# Side-chain preferences at a nanobody interface

The target is the FAD-binding PCMH-type domain of UDP-N-acetylenolpyruvoylglucosamine reductase from Anaeromyxobacter sp.

Target sequence: RVGGPADLLCRPADGDALSALLRAVRELGVPLSVLGGGANTLVADAGVRGVVLRLPQEFPGESTDGGTLVLSAGAPISRLPARAHAHGLVGMEFLGGIPGTLGGAAAMNAGTRLGEMKDVVTRLELATPDGTGFVPASALGYAYRTCRLPPGAVIARVEVRLHAG

Starting nanobody, numbered sequentially rather than by an antibody scheme: DVQLQASGGGSVQAGGSLRLSCVASQNLSSGVLMGWYRQVPGSQRERVALIKRKVKFYAGSVEGRFTISRDNAKNSIYLQMNNLKPEDSAVYYCRADYRRAYWGQGTQVTVSS

Structure prediction before any mutation:
Amino acid sequence: RVGGPADLLCRPADGDALSALLRAVRELGVPLSVLGGGANTLVADAGVRGVVLRLPQEFPGESTDGGTLVLSAGAPISRLPARAHAHGLVGMEFLGGIPGTLGGAAAMNAGTRLGEMKDVVTRLELATPDGTGFVPASALGYAYRTCRLPPGAVIARVEVRLHAG
Amino acid sequence: DVQLQASGGGSVQAGGSLRLSCVASQNLSSGVLMGWYRQVPGSQRERVALIKRKVKFYAGSVEGRFTISRDNAKNSIYLQMNNLKPEDSAVYYCRADYRRAYWGQGTQVTVSS
């Protein structure tokens, strides 16, 4: 865990701002961590102060299309079933009792005996210093409580496929 | 050869607001990292807020209360400080980081309880 009163916080408003942040962090040579997880971050040197990225809980332009939701990686897990229900969708109830953010859950393939994130995630939007792009879940190497993120990538948004209910 | 002129400090009671300004002697691109640091006597300067292009960074102790901004047309950055607390009292310095650090003269902020 990296953090403390002297760390710098950043809250990018969109994917372009997130990529710009990652470029700035690379240029500064400081460690980056994401509040709630969802990144393959570099290990900080002892005593080096870093940047803590706080993704917004809702991005402008969240979308739905035929049972598919695209949500901010900063969204609290506890609110996800209600947000799906607001669109007439079910399928995220297996996350009951799991703390954290959607991005962290997606990165760790979080789950219970009722299901796990790989069952619903279809794509992740990954941010790097060079830009953002969606990557299909099939490319992420999901396994028990893990997935393979490229070095330095931060999950910005998560696409899930749910069903009407 | 970059000169930075900081201003806007002063005395205010806790809960009040101040706005700091820093003017550069020449046009610095938005890609130049600029920001505000502060120092209490006997301590090292600490980062308060940084800006590079549209990316803004804040110390945890000021996040949500302070806002850094940049006006490239005026070669300036600003620090809007709201809900000031006595622990915000310090000399505030602006900095531009263009291959090396350039510092402005400090401006004193004093917050009384």

All structures and binding effects described here are computed predictions, and experiments would be needed to confirm them.

## The CDR2 strand and neighbouring CDR1

The first variant carries Phe57Met in the binder's CDR2 and ranks higher than the starting design. Phenylalanine rests against target Leu8 and Val51, both in strands, and Leu21, in a helix. Methionine keeps these partners and also reaches Cys10 and Leu28, while binder Leu50 gains contact with target Leu28. A flexible, unbranched side chain probably follows this hydrophobic surface better than a rigid ring. The variant becomes the incumbent, the best design so far and the basis for further mutation.

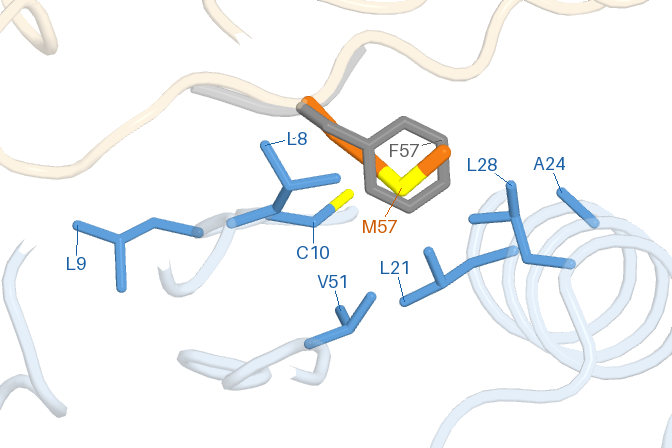
Phe57Met is shown with the old side chain in gray, the new one in orange and target residues, including Leu8, Cys10, Leu21 and Val51, in blue. In every panel, a dashed line is a polar contact in that particular model; the text follows the consensus of the predictions, so the two can differ.

Met57Ile, at the same position, brings a large predicted loss. Where methionine spans the target's strand and helix residues, isoleucine leaves the binder without a reliable placement. Hydrophobicity alone seems insufficient: isoleucine is shorter than methionine or phenylalanine and branches next to the backbone, which may keep it from reaching into the site.

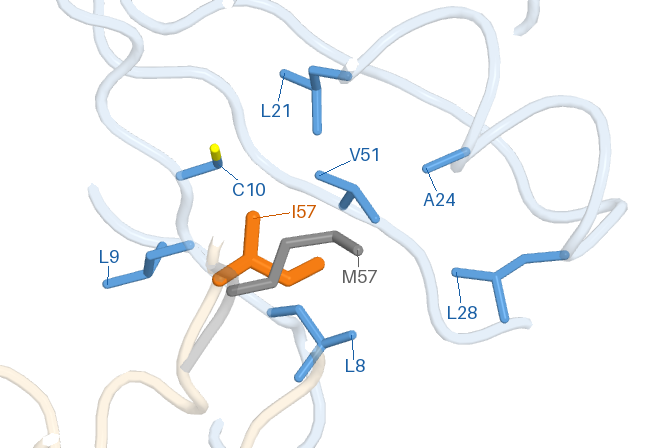
Met57Ile is overlaid on the earlier pose, near target Leu8, Cys10, Leu21 and Val51.

With Tyr58Lys and Ala59Trp together in CDR2, predicted affinity falls sharply. In the incumbent, binder Tyr58 forms a backbone-to-backbone hydrogen bond with target Leu9, and Ala59 grazes target Pro5, Asp7 and Leu8. The variant has no dependable modelled pose. A bulky tryptophan could disturb the backbone pairing next door, but its effect cannot be separated from that of the lysine.

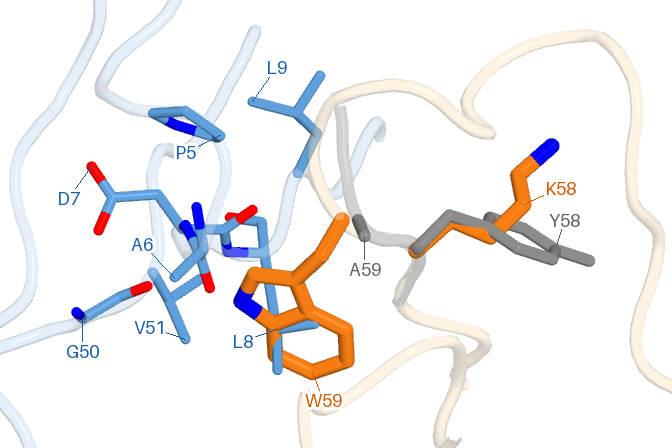
Tyr58Lys and Ala59Trp are overlaid on the earlier pose, beside target Pro5, Asp7, Leu8 and Leu9.

Leu33Gln, in CDR1, ranks far lower than the incumbent. The binder's leucine lies against target Leu28, and with glutamine the complex is no longer modelled with confidence. The two side chains are similar in size, so a plausible cost is placing a polar amide against a hydrocarbon surface that offers it no hydrogen bond.

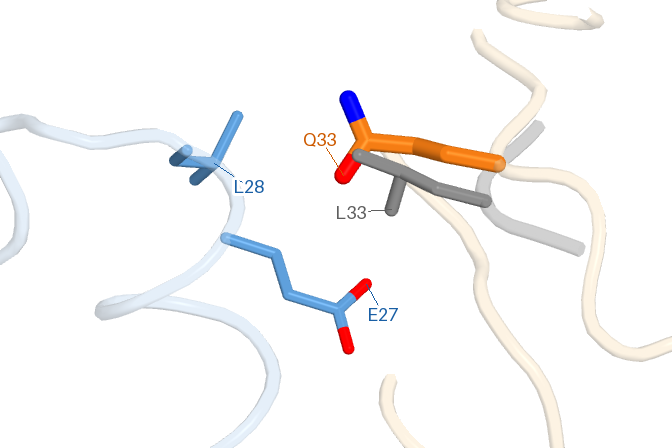
Leu33Gln is shown with target Glu27 and Leu28.

Ala59Ile in CDR2 gives a predicted loss. Alanine only brushes target Pro5, Asp7 and Leu8, yet enlarging it makes the binder's placement uncertain. Light contact need not mean that there is space to fill, and a branched side chain may fit poorly so near the paired backbones.

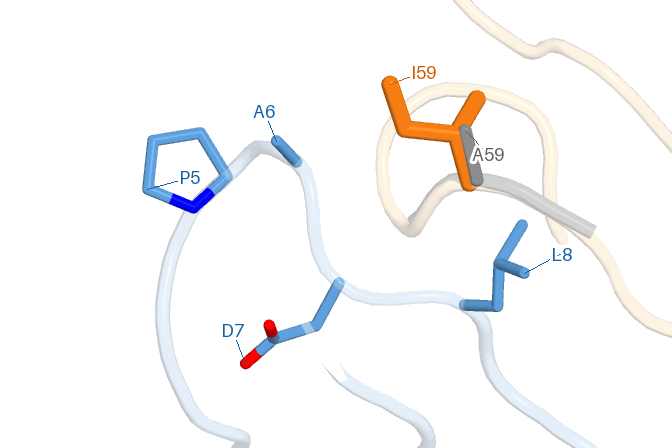
Ala59Ile is shown with target Pro5, Ala6, Asp7 and Leu8.

## Around the target helix

The next variant combines Leu33Ala in CDR1 with Arg53His in CDR2, and predicted affinity rises. Alanine retains only a faint contact with target Leu28, but histidine hydrogen-bonds to target Glu27, whereas arginine has no stable partner. Binder Lys52 also gains packing against target Leu28, and binder Val55 against target Ala24. CDR2 may be settling closer to the helix, although neither mutation can be credited alone. Both join Met57 in the new incumbent.

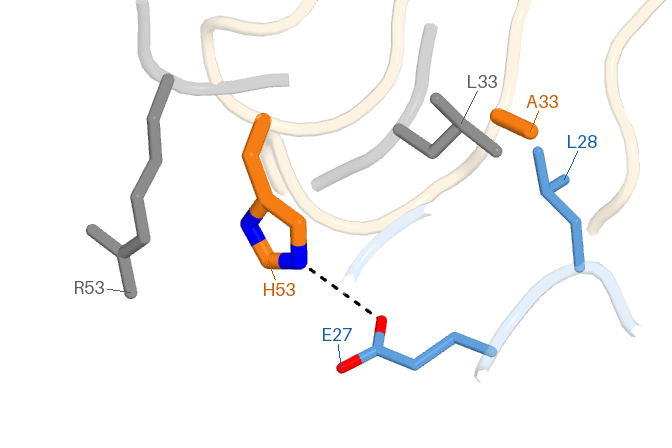
Leu33Ala and Arg53His are shown with target Glu27 and Leu28.

A large predicted loss follows from Lys52Gln in CDR2. Lysine lies along target Ala24, Glu27 and Leu28 and forms a salt bridge with Glu27. Glutamine keeps the Ala24 contact and hydrogen-bonds to Glu27, but gives up the remaining packing, and binder Glu63 stops packing against target Arg11. A neutral hydrogen bond appears to be a poor substitute for a positive charge on a long aliphatic stem.

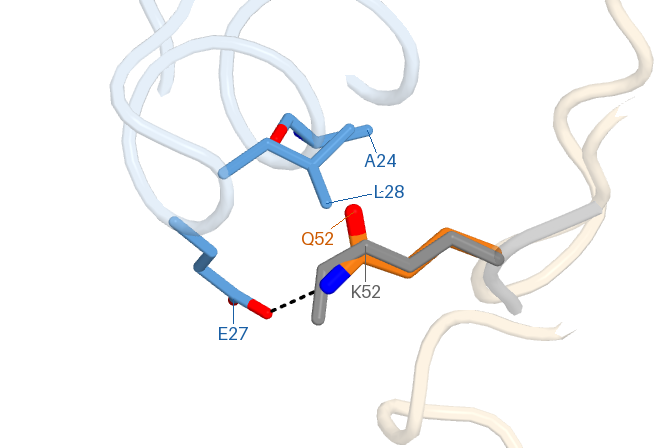
Lys52Gln is shown with target Ala24, Glu27 and Leu28.

Pairing Val55Leu with Ala59Gly, both in CDR2, yields a variant that ranks far lower. The incumbent's Val55 sits against target Ala20, Leu21 and Ala24, and its Ala59 skims target Asp7 and Leu8. No trustworthy pose emerges after the change. Leucine may be too long for this helix face, or glycine may loosen the binder's backbone, and the pair does not distinguish these explanations.

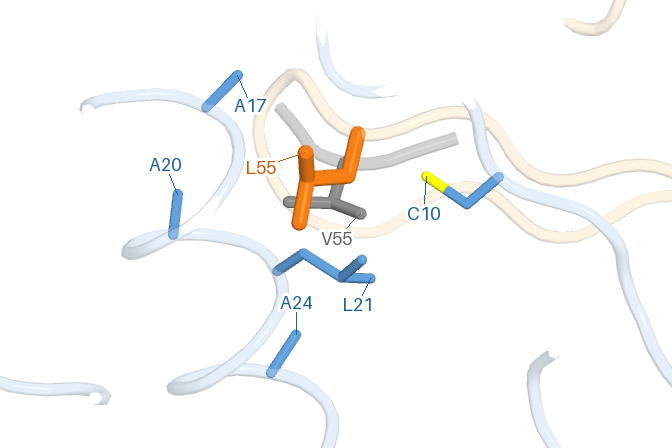
Val55Leu is shown with target residues including Ala20, Leu21 and Ala24.

With His53Lys, predicted affinity falls. Histidine's hydrogen bond to target Glu27 disappears, lysine finds no lasting contact, and binder Met57 loses touch with target Cys10. Like the original arginine, lysine fails to exploit the nearby glutamate, which suggests that geometry matters more than positive charge at position 53.

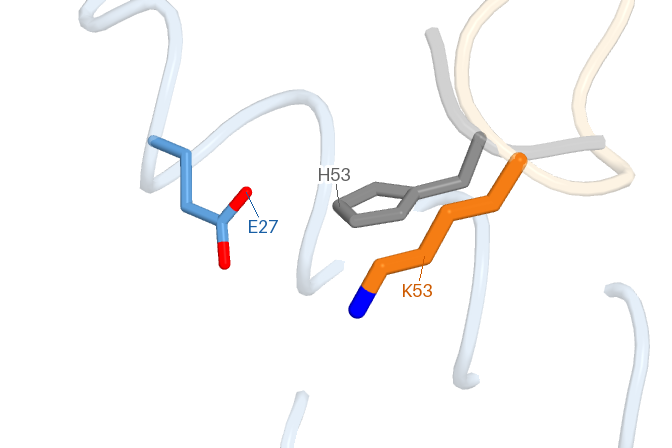
His53Lys is shown with target Glu27.

The Lys52Tyr variant ranks lower than the incumbent. Tyrosine covers target Ala24, Glu27 and Leu28 just as lysine does, but replaces the salt bridge to Glu27 with a hydrogen bond. Binder His53 also loses its bond to Glu27, and binder Met57 its contact with target Cys10. Since packing at position 52 survives, the missing charge and the disturbed neighbours are the likelier costs.

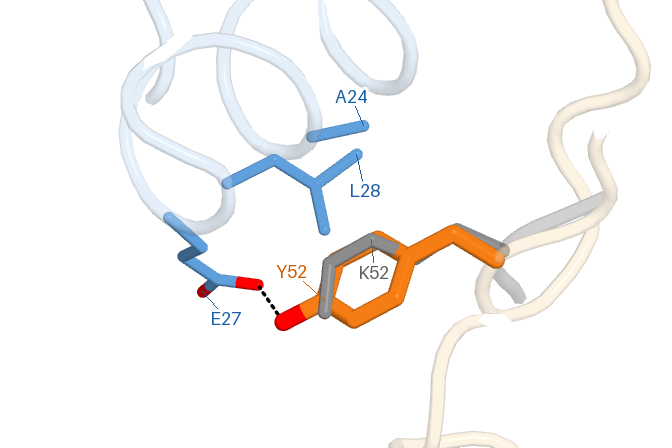
Lys52Tyr is shown with target Ala24, Glu27 and Leu28.

Ala33Ser in CDR1 and Leu50Val in CDR2 together produce a predicted loss. Serine, like alanine, makes only marginal contact with target Leu28. Valine still meets target Leu8 but lacks the longer leucine's contact with Leu28. That lost packing is the visible difference, although a polar hydroxyl near the same hydrophobic residue could also contribute.

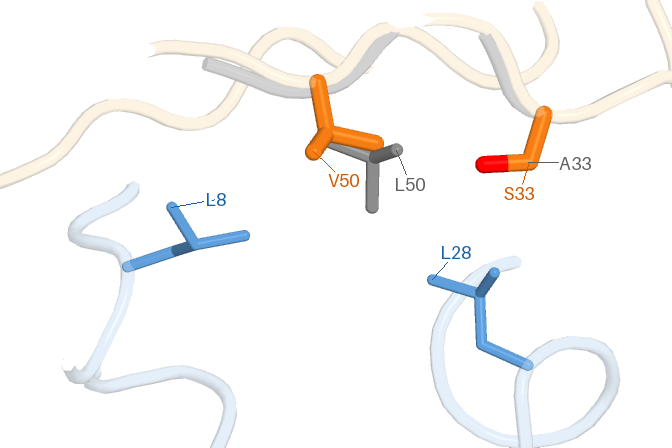
Ala33Ser and Leu50Val are shown with target Leu8 and Leu28.

Lys52Thr lowers predicted affinity. The binder adopts a different pose, in which threonine touches target Gly133 and hydrogen-bonds to the backbone of Phe134, in place of lysine's helix packing and salt bridge. A short, neutral side chain presumably cannot hold the original arrangement, and the new contacts do not compensate.

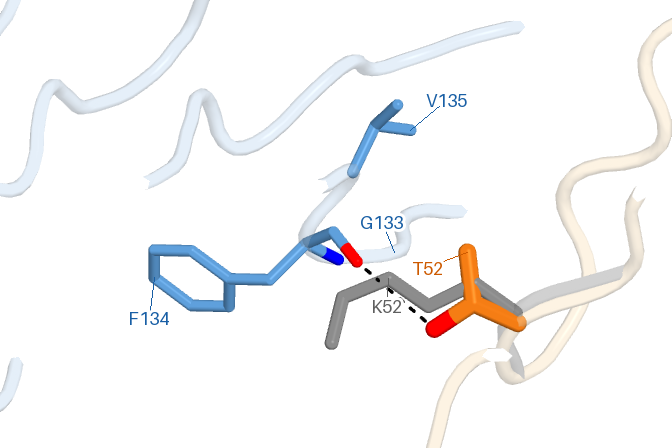
Lys52Thr is shown near target Gly133, Phe134 and Val135, with the earlier binder overlaid on the variant's pose.

## CDR2 across the helix and strands

Lys56Pro in CDR2 brings a predicted gain. Neither residue does more than graze target Leu9 and Cys10, and the contact changes lie elsewhere: binder His53 now nestles against target Arg23, Ala24 and Glu27, while binder Val55 gives up Ala24. The benefit therefore seems indirect, arising either from proline's restricted backbone or from removal of the lysine. This variant becomes the incumbent.

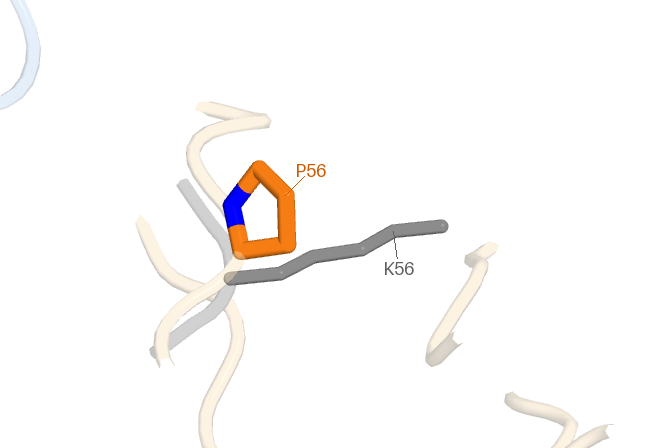
Lys56Pro is shown with no target residue near enough to draw.

When Leu50Phe and Pro56Phe are introduced together, predicted affinity falls steeply. In the incumbent, Leu50 leans on target Leu8 and Pro56 lies at the fringe of target Leu9 and Cys10. With both rings present, the binder cannot be placed reliably. Crowding at position 50 is plausible, as is a distorted loop at 56, but neither is isolated here.

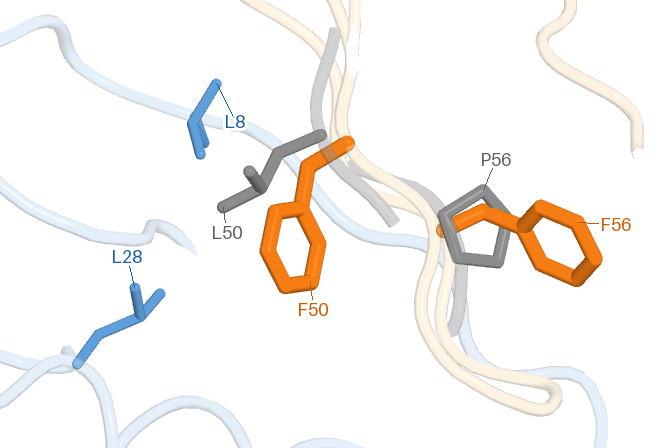
Leu50Phe and Pro56Phe are shown with target Leu8 and Leu28.

Pro56Gly leaves predicted affinity essentially unchanged, and the incumbent keeps its proline. Glycine has the same glancing contact with target Leu9 and Cys10. Because the most flexible residue does about as well as the most constrained, rigidity is an unlikely explanation for the earlier gain. Removing lysine's length or charge fits the results better.

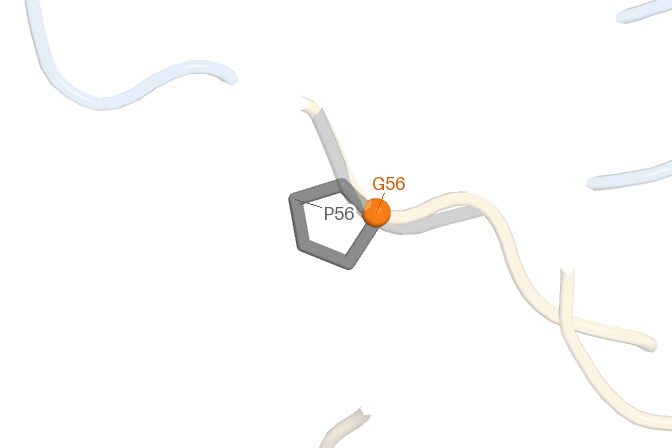
Pro56Gly is shown with no target residue within drawing distance.

The combination of Leu50His and His53Trp ranks far lower. It replaces both the leucine that meets target Leu8 and the histidine that fits against target Arg23, Ala24 and Glu27, and the resulting pose is too uncertain to interpret. A polar ring may suit Leu8 poorly, and tryptophan may be too large beside the helix; either could account for the loss.

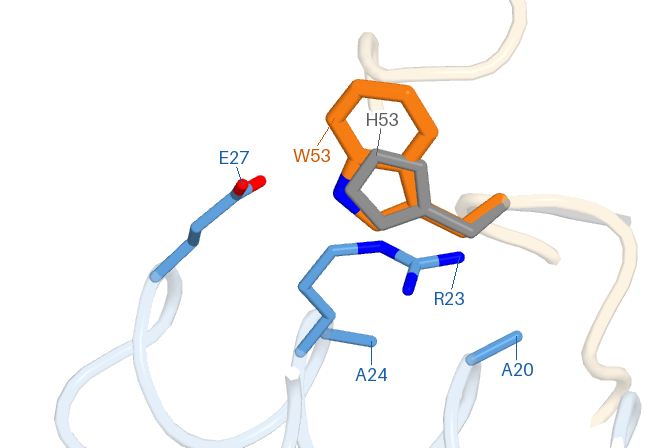
His53Trp is overlaid on the earlier pose, beside target Ala20, Arg23, Ala24 and Glu27.

Lys52Tyr recurs, now in the incumbent containing Pro56, and causes a large predicted loss. Tyrosine again preserves the helix packing while exchanging the salt bridge to target Glu27 for a hydrogen bond. Binder Val55 regains target Ala24, but His53 loses its packing against target Arg23, Ala24 and Glu27. The penalty may be greater this time because His53 has a closer fit to lose.

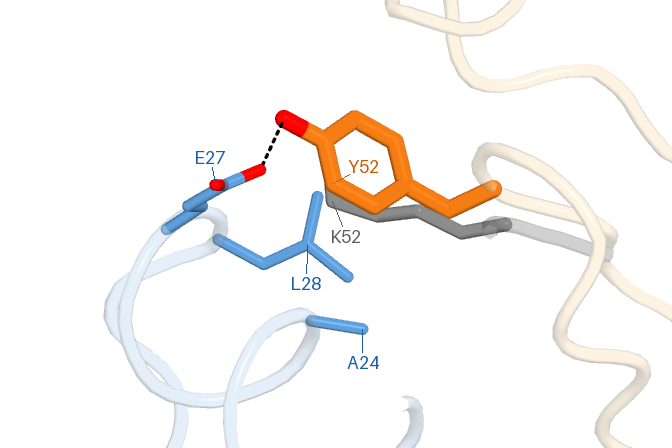
Lys52Tyr in the Pro56 background is shown with target Ala24, Glu27 and Leu28.

With Ala59Pro, predicted affinity falls substantially. Alanine's light contact with target Asp7 and Leu8 is lost, the pose shifts, and binder Met57 separates from target Leu21 and Val51. Proline lacks a backbone amide hydrogen and restricts the chain's angles, so it may distort the segment that positions Met57.

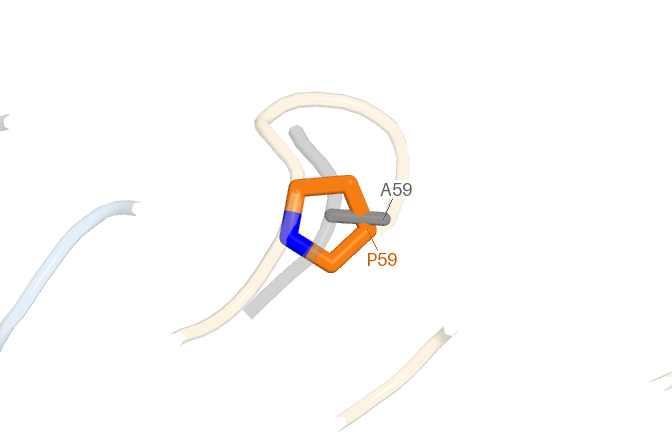
Ala59Pro is shown with the earlier binder overlaid on the variant's pose and no target residue near enough to draw.

## The interface as a whole

The best design carries Leu33Ala, Arg53His, Lys56Pro and Phe57Met. It ranks far higher than the starting nanobody, and its interface is predicted with confidence.

Final sequence: DVQLQASGGGSVQAGGSLRLSCVASQNLSSGVAMGWYRQVPGSQRERVALIKHKVPMYAGSVEGRFTISRDNAKNSIYLQMNNLKPEDSAVYYCRADYRRAYWGQGTQVTVSS

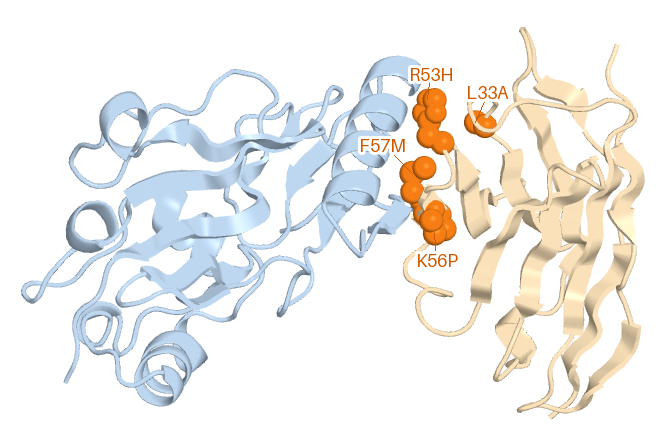
The final complex is shown with the target in pale blue, the binder in pale orange and the side chains that differ from the start as orange spheres.

The predictions favor an interface carried mainly by CDR2, with hydrophobic side chains of particular shapes. Flexible methionine at binder position 57 reaches target Leu8, Cys10, Leu21 and Val51, and outranks both phenylalanine and isoleucine. Around it, binder Leu50 covers target Leu8, Val55 meets target Ala20 and Leu21, and the backbone of Tyr58 pairs with target Leu9. These binder residues are changed only in double mutants, so their individual preferences remain less certain.

Facing target Glu27, the favored pair is lysine at 52, for packing and a salt bridge, and histidine at 53, for a compact fit and a hydrogen bond. In the binder's framework, Glu63 forms a salt bridge with target Arg11, and Arg47 rests on target Leu8 despite lying near the like charge of target Arg49; neither position is varied.

At the margins, the predictions favor alanine at 59, proline or glycine over lysine at 56, and alanine at 33 when accompanied by His53. They argue against neutral replacements for Lys52, long basic side chains at 53, glutamine at 33, and isoleucine or proline at 59, where even a residue that hardly meets the target can unsettle the modelled complex.